# Reshaping a nanobody's interface with a Pvc16 domain protein

The starting design is a 124-residue nanobody modelled against a helix and the neighbouring strand and loops of a bacterial Pvc16 N-terminal domain-containing protein. All structures and binding changes here are computed predictions, not measurements.

Target: MPRHQVIRDVSQTLLGVLRAEMSSQKSKAKAHLAAPTAEFLRKNAPCLVLYLYDIRPSIDVRTNENWHLEEEVTDEKGETHVVRYARPLEMGLHYLLTAAADDLADEHEILALGMKAFLDHPKLHGEELSGDSFFKHDALSVQHDTAFTLETAAAVFSGLGQAARVAIGYRTDARLFSGRELGRSKRVRERHIDVFDQLRPPPGSVSARELGVEAKPPKIVSPPRK

Starting nanobody: QVQLQESGGGLVQPGGSLRLSCAASGFISNIDVMSWVRQAPGEGREWVSGILSGFGLIDYADSVKGRFTIARDNVKNTLYLLMDSLKSDDTAVYYCAKSPYFGDDNFEEDVDSWGQGTQVTVSS

This is the structural model for those sequences.
Amino acid sequence: MPRHQVIRDVSQTLLGVLRAEMSSQKSKAKAHLAAPTAEFLRKNAPCLVLYLYDIRPSIDVRTNENWHLEEEVTDEKGETHVVRYARPLEMGLHYLLTAAADDLADEHEILALGMKAFLDHPKLHGEELSGDSFFKHDALSVQHDTAFTLETAAAVFSGLGQAARVAIGYRTDARLFSGRELGRSKRVRERHIDVFDQLRPPPGSVSARELGVEAKPPKIVSPPRK
Amino acid sequence: QVQLQESGGGLVQPGGSLRLSCAASGFISNIDVMSWVRQAPGEGREWVSGILSGFGLIDYADSVKGRFTIARDNVKNTLYLLMDSLKSDDTAVYYCAKSPYFGDDNFEEDVDSWGQGTQVTVSS
């Protein structure tokens, strides 16, 4: 259920990094998760703006082709079943970072502060992750987006009715998990019991429980390898 | 909208200790700053301490640094202020606040939600 919030949670996590850095540096500028329209920038300057402008499915689905979510569930009769779910949608989240201030030198300084925040936090984990869409041991990597070109920036700003301005692209990856069941199997009693956790990523099929990453603690079954 | 409710205030002697609690009803994200703000009689509000729990950032006003400790229990959705070595100057109504930033000159303008306050009285 909470997994549909993953895009929001990633965006808020990145916003948190920016806000933490700005607080730490005592900046007068405020960070926002918003579309950088001309009106928004004028009203909120001095500011740093993070904008999710594109979501692209991951091309490298083959790294996960033997991976799927398994979950132990107990039915009304008290019997435990292993439920297998469809593969998640792998997503590239593409962000634009830009700044606005009355003075252009201040604008450049604010932008650099945001870039430094991501440079100093290339991986985010644990308490740094926002919301409940992440598993316990998940990490979120933030990288410069090599797909972000001058043409990309021009298209985004033009679509917002905003004159072109200096911006930098960032990318992170996320998974949208499916609730679609592929099958169920009866659990071998010898491994039965305990609190159930969720999902494990990669490579080959592993259950979320075997990795110790989950909101729900469960028994874990490694899926067969291909 | 988040609702905030403070408790734990009371009368204490100088040098004594108190623990304030702020229960939140509703979602507090790890990018929200949770703060304690106090208002002495006849004075404006003074930002006391804040925590941004997602990044382990904590800050204190100079007037309370070393004496007060802020903490948050994310499971209970509760903010605490442990006050030690209390002075008469610490007498105030203490408010819990949610905002995007730590306190500055314009802190009150950034506050999303305020609690109702709890009275702390330090008297000899």

Numbering runs sequentially along each chain, without an antibody scheme. The nanobody's Ile31 (CDR1), Leu52 and Phe55 (CDR2), and Tyr101 and Phe102 (CDR3) lie along the target helix. Its Asp59 pairs with target Lys26, and its Asp104 and Asp110 with target Lys30.

Each variant makes one swap in the baseline, the best nanobody so far.

## 1. F55M

Q: If built, would F55M be expected to bind better than the baseline?

A: Probably not; it is predicted to fall short. Phe55 rests against target Gly16, Val17, Ala20 and Glu128. Methionine yields no reliable pose, suggesting that a flexible chain cannot replace the broad ring.

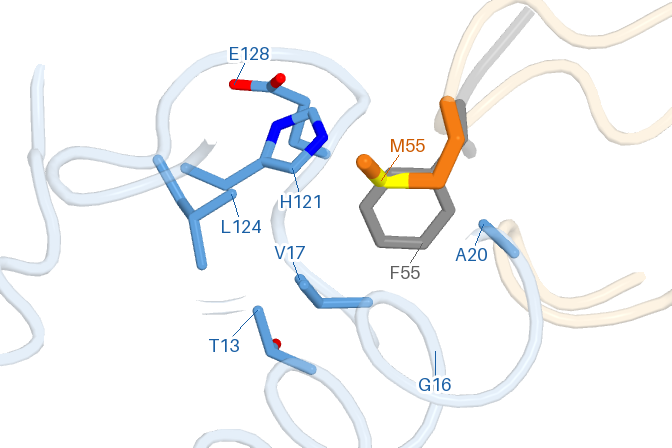
F55M near target Val17 and Ala20, with the old side chain gray, the new orange and target residues blue. Throughout, dashed lines are the polar contacts of just the one model drawn; the text follows the consensus of the predictions, so the two can differ.

## 2. G54H

Q: What happens to predicted binding with G54H?

A: It likely drops. Gly54 makes a backbone-to-backbone hydrogen bond with target Glu128. Histidine leaves the placement uncertain, perhaps because its bulk crowds that loop.

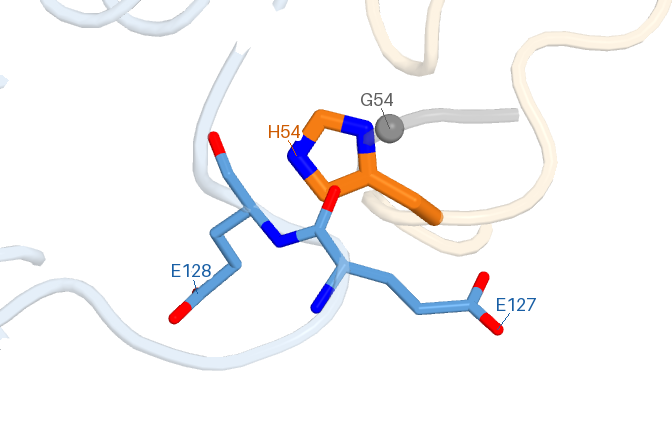
G54H beside target Glu127 and Glu128.

## 3. Y101K

Q: How does Y101K affect binding?

A: Unfavourably: predicted binding suffers. Tyr101 lies against target Arg19 and Lys30 and hydrogen-bonds to the Ala31 backbone. Lysine gives no dependable pose, possibly because it loses that fit and adds charge between positive neighbours.

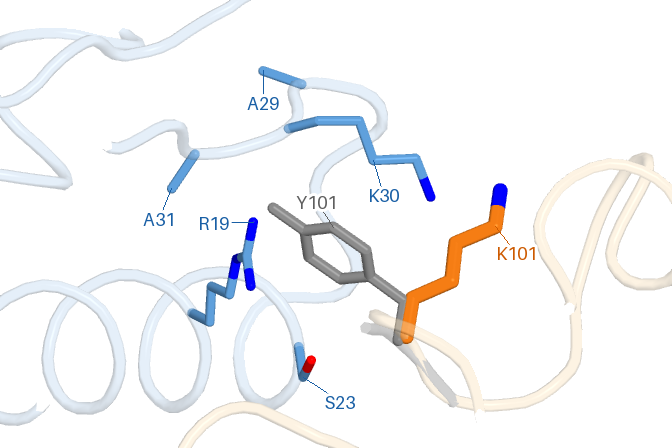
Y101K overlaid on the earlier pose, near target Arg19 and Lys30.

## 4. Y101D

Q: Is Y101D an improvement or a regression?

A: A predicted regression. Aspartate complements the charge of target Arg19 and Lys30, yet no convincing arrangement emerges. Tyrosine's shape and reach seem to matter more than charge.

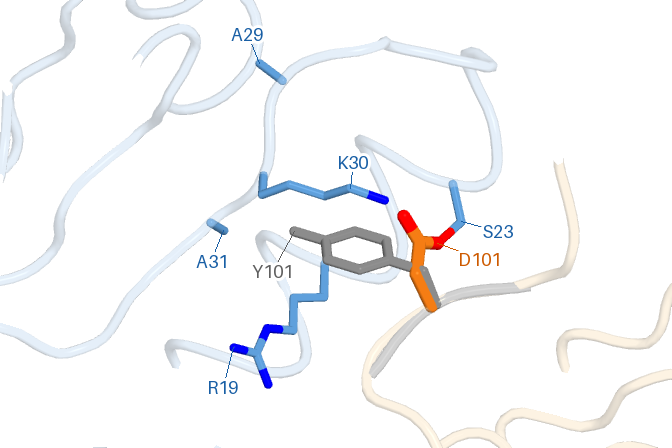
Y101D overlaid on the earlier pose, near target Arg19 and Lys30.

## 5. G54A

Q: Does G54A help engage the target?

A: Yes, it is predicted to help, and it joins the baseline. Ala54 loses glycine's bond to target Glu128 and only grazes Glu127, but the nanobody shifts, bringing its Phe55 against target His121 and Leu124. A methyl group may be small enough to allow this repacking where histidine is not.

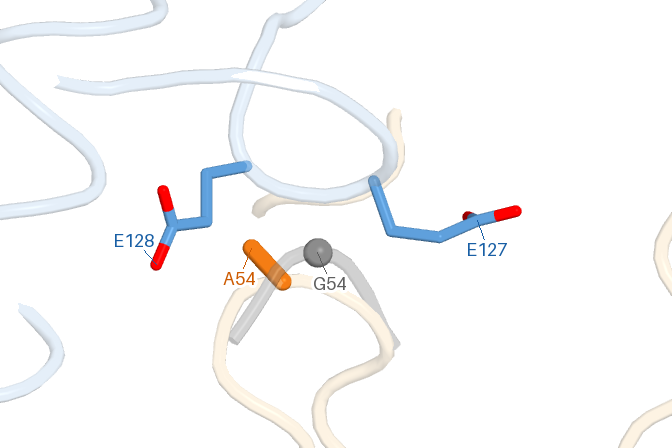
G54A beside target Glu127 and Glu128.

## 6. I31L

Q: Is an I31L variant predicted to outbind the baseline?

A: Most likely, yes, so the swap stays. Ile31 touches target Gln12 and Gly16, whereas leucine touches Gly16 and Ser130. As the pose adjusts, binder Asn30 trades target Ser130 for a hydrogen bond to Glu127, and binder Phe55 leaves target Gly16. Branching farther from the backbone may suit this gap between helix and loop.

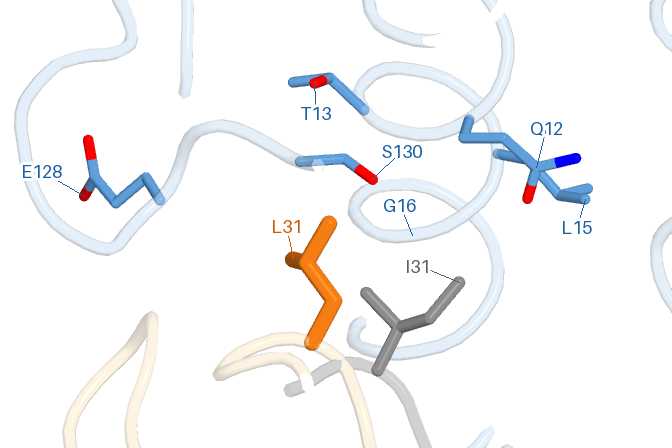
I31L among target Gln12, Gly16 and Ser130.

## 7. F102T

Q: Where does modelled binding go with F102T?

A: It likely falls sharply. Phe102 covers target Ser23, and with threonine the complex cannot be placed reliably. The small polar side chain probably covers too little of the helix.

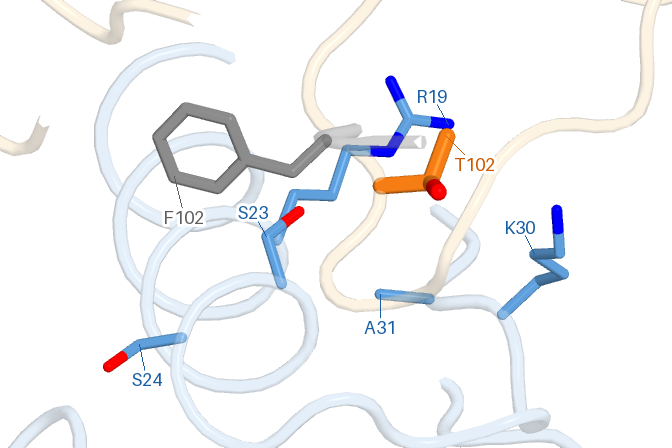
F102T overlaid on the earlier pose, near target Ser23.

## 8. F55N

Q: What is the effect of F55N?

A: Predicted binding suffers badly. Phe55 now spans target Val17, Ala20, His121 and Glu128, while asparagine produces no trustworthy pose. Together with methionine's result, this points to a need for a large nonpolar ring.

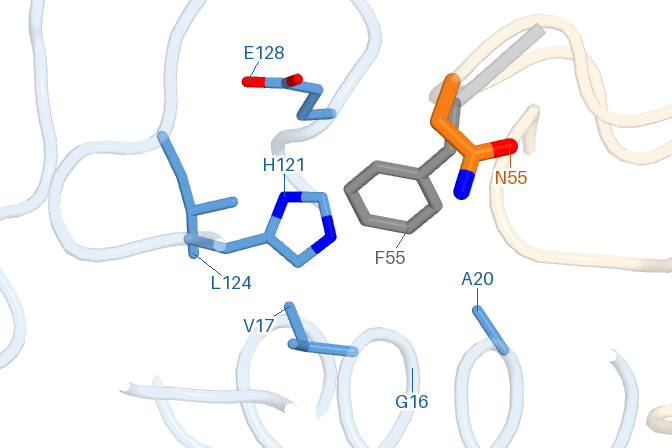
F55N overlaid on the earlier pose, near target Val17, Ala20 and His121.

## 9. P100S

Q: Is P100S a step forward or back?

A: Neither; it is predicted to perform on par, and proline stays. Serine keeps proline's contact with target Arg19 and adds a hydrogen bond to it, but binder Asn30 loses its bond to target Glu127. The changes may cancel.

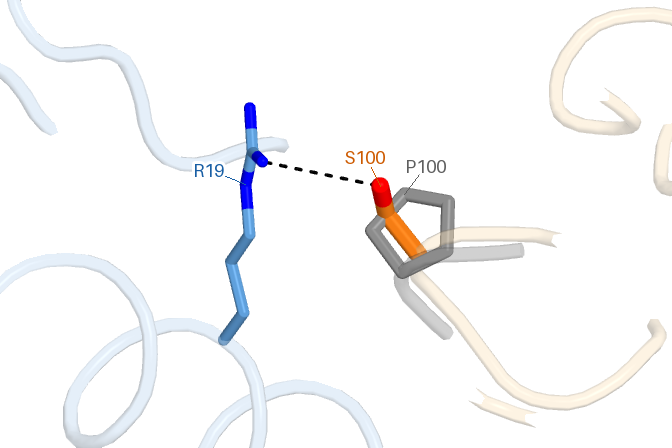
P100S beside target Arg19.

## 10. Y101I

Q: Can Y101I be considered beneficial?

A: No, it is predicted to be very harmful. Tyr101 now hydrogen-bonds to target Arg19 as well as the Ala31 backbone. Isoleucine's side chain can do neither, and the docking becomes uncertain. Hydrophobicity alone seems insufficient.

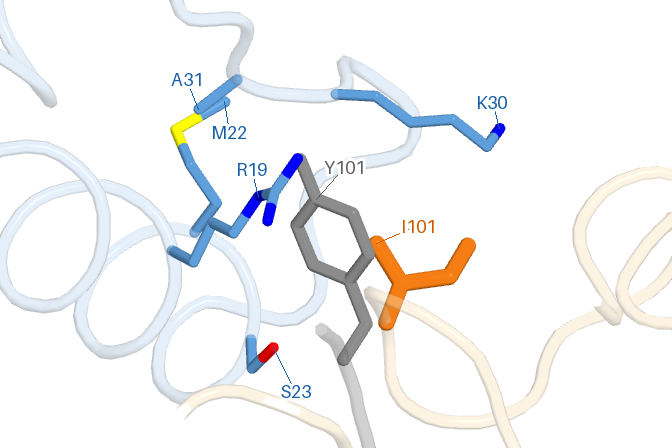
Y101I near target Arg19, Lys30 and Ala31.

## 11. D32Y

Q: If made, would D32Y beat the baseline?

A: Probably not; they are expected to be even, so aspartate remains. Neither residue holds a steady target contact. Binder Phe27 and Ser29 gain contacts with the target's Glu127 loop while binder Asn30, Leu31 and Phe55 lose some, apparently an even trade.

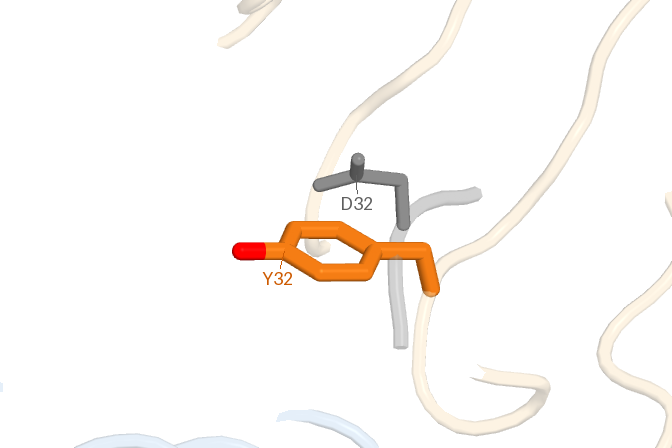
D32Y, with no target residue close enough to draw.

## 12. D110T

Q: What does computed binding do with D110T?

A: It likely declines. Asp110 forms a salt bridge with target Lys30, whereas neutral threonine finds no lasting partner. The charge pairing appears useful.

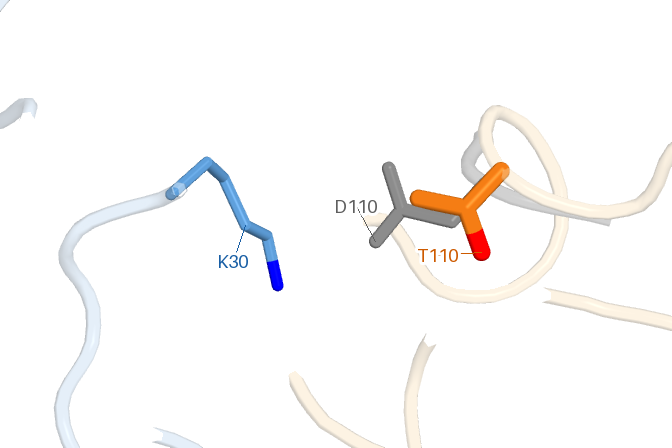
D110T near target Lys30.

## 13. F102H

Q: How does F102H influence binding?

A: Very unfavourably, in the prediction. Phenylalanine's contact with target Ser23 gives way to an unresolved pose. Histidine keeps a ring but, like threonine, is smaller and more polar, suggesting that nonpolar coverage matters.

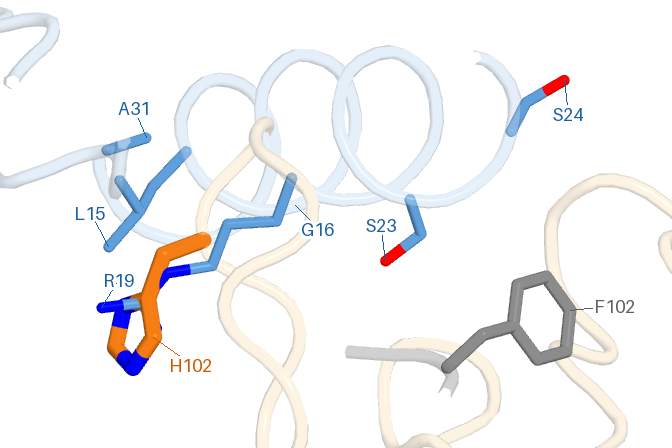
F102H overlaid on the earlier pose, near target Arg19 and Ser23.

## 14. Y101W

Q: Is Y101W an advance or a setback?

A: A large predicted setback. Tryptophan still lies against target Arg19 and Lys30 but lacks tyrosine's hydrogen bonds. In the shifted pose CDR2 gains packing, while binder Asp110 loses its salt bridge and Asn30 its hydrogen bond. Every replacement tried suggests that tyrosine's ring and hydroxyl work together.

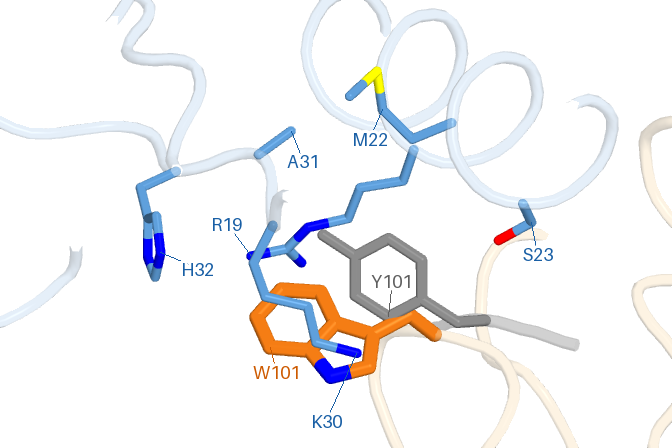
Y101W near target Arg19, Lys30 and Ala31.

## 15. L52I

Q: Does L52I benefit target engagement?

A: Yes, a benefit is predicted, and the baseline takes it up. Both side chains touch target Ala20. The nanobody shifts so that its Leu31 reaches target Thr13, while its Asn30 loses the hydrogen bond to target Glu127. These contacts do not clearly explain the gain.

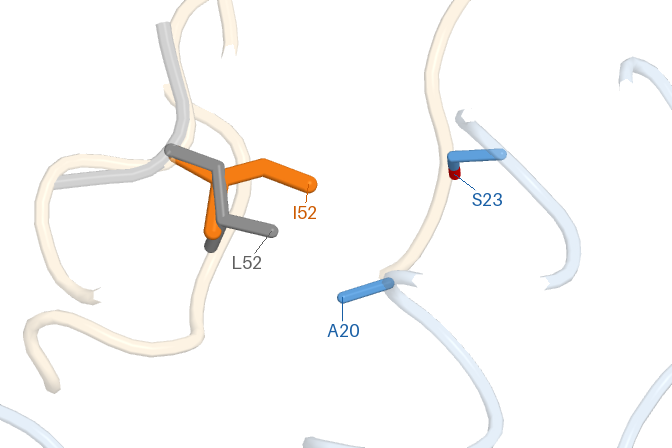
L52I beside target Ala20 and Ser23.

## 16. N30I

Q: Would N30I, once built, outperform the baseline?

A: Probably not; it is predicted to fall far short. Asn30 touches target Glu127, and isoleucine adds Glu128. However, binder Phe55 pulls away from target Val17, Leu124 and Glu128, which plausibly outweighs the local gain.

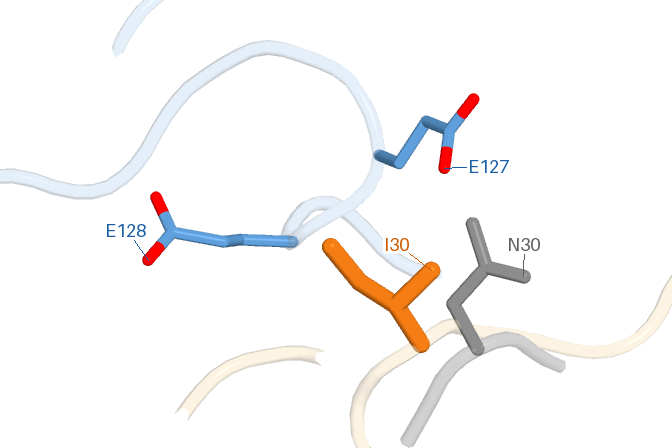
N30I beside target Glu127 and Glu128.

## What this target wants

The best design carries G54A, I31L and L52I. Its predicted binding is far better than the start's, with moderate confidence in the modelled interface.

Final nanobody: QVQLQESGGGLVQPGGSLRLSCAASGFISNLDVMSWVRQAPGEGREWVSGIISAFGLIDYADSVKGRFTIARDNVKNTLYLLMDSLKSDDTAVYYCAKSPYFGDDNFEEDVDSWGQGTQVTVSS

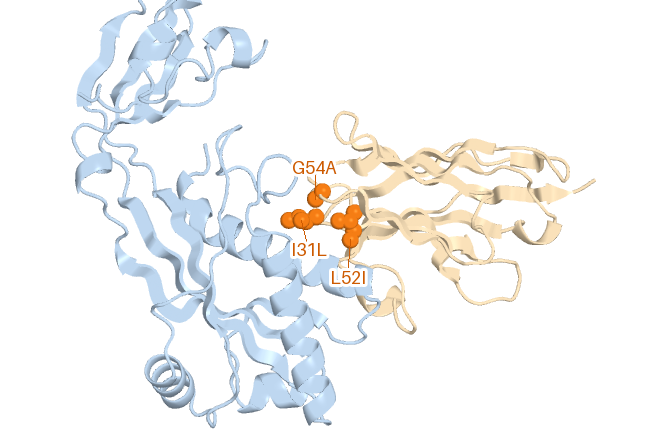
The final complex, with the target pale blue, the binder pale orange and side chains changed from the start as orange spheres.

The predictions favour a binder built on aromatic anchors: Phe55 between the target's helix and loop, Phe102 over target Ser23, and Tyr101 packing and hydrogen-bonding among target Arg19, Lys30 and Ala31. They also favour acidic residues facing target Lys26 and Lys30, though only binder Asp110 is tested by a swap.

Around those anchors, they prefer modest adjustments of shape: leucine at binder position 31, isoleucine at 52 and alanine at 54, with asparagine retained at 30. Serine at 100 and tyrosine at 32 are tolerated without gain. They argue against replacing the anchors, even with other rings, putting a bulky residue at 54, or removing the charge at 110.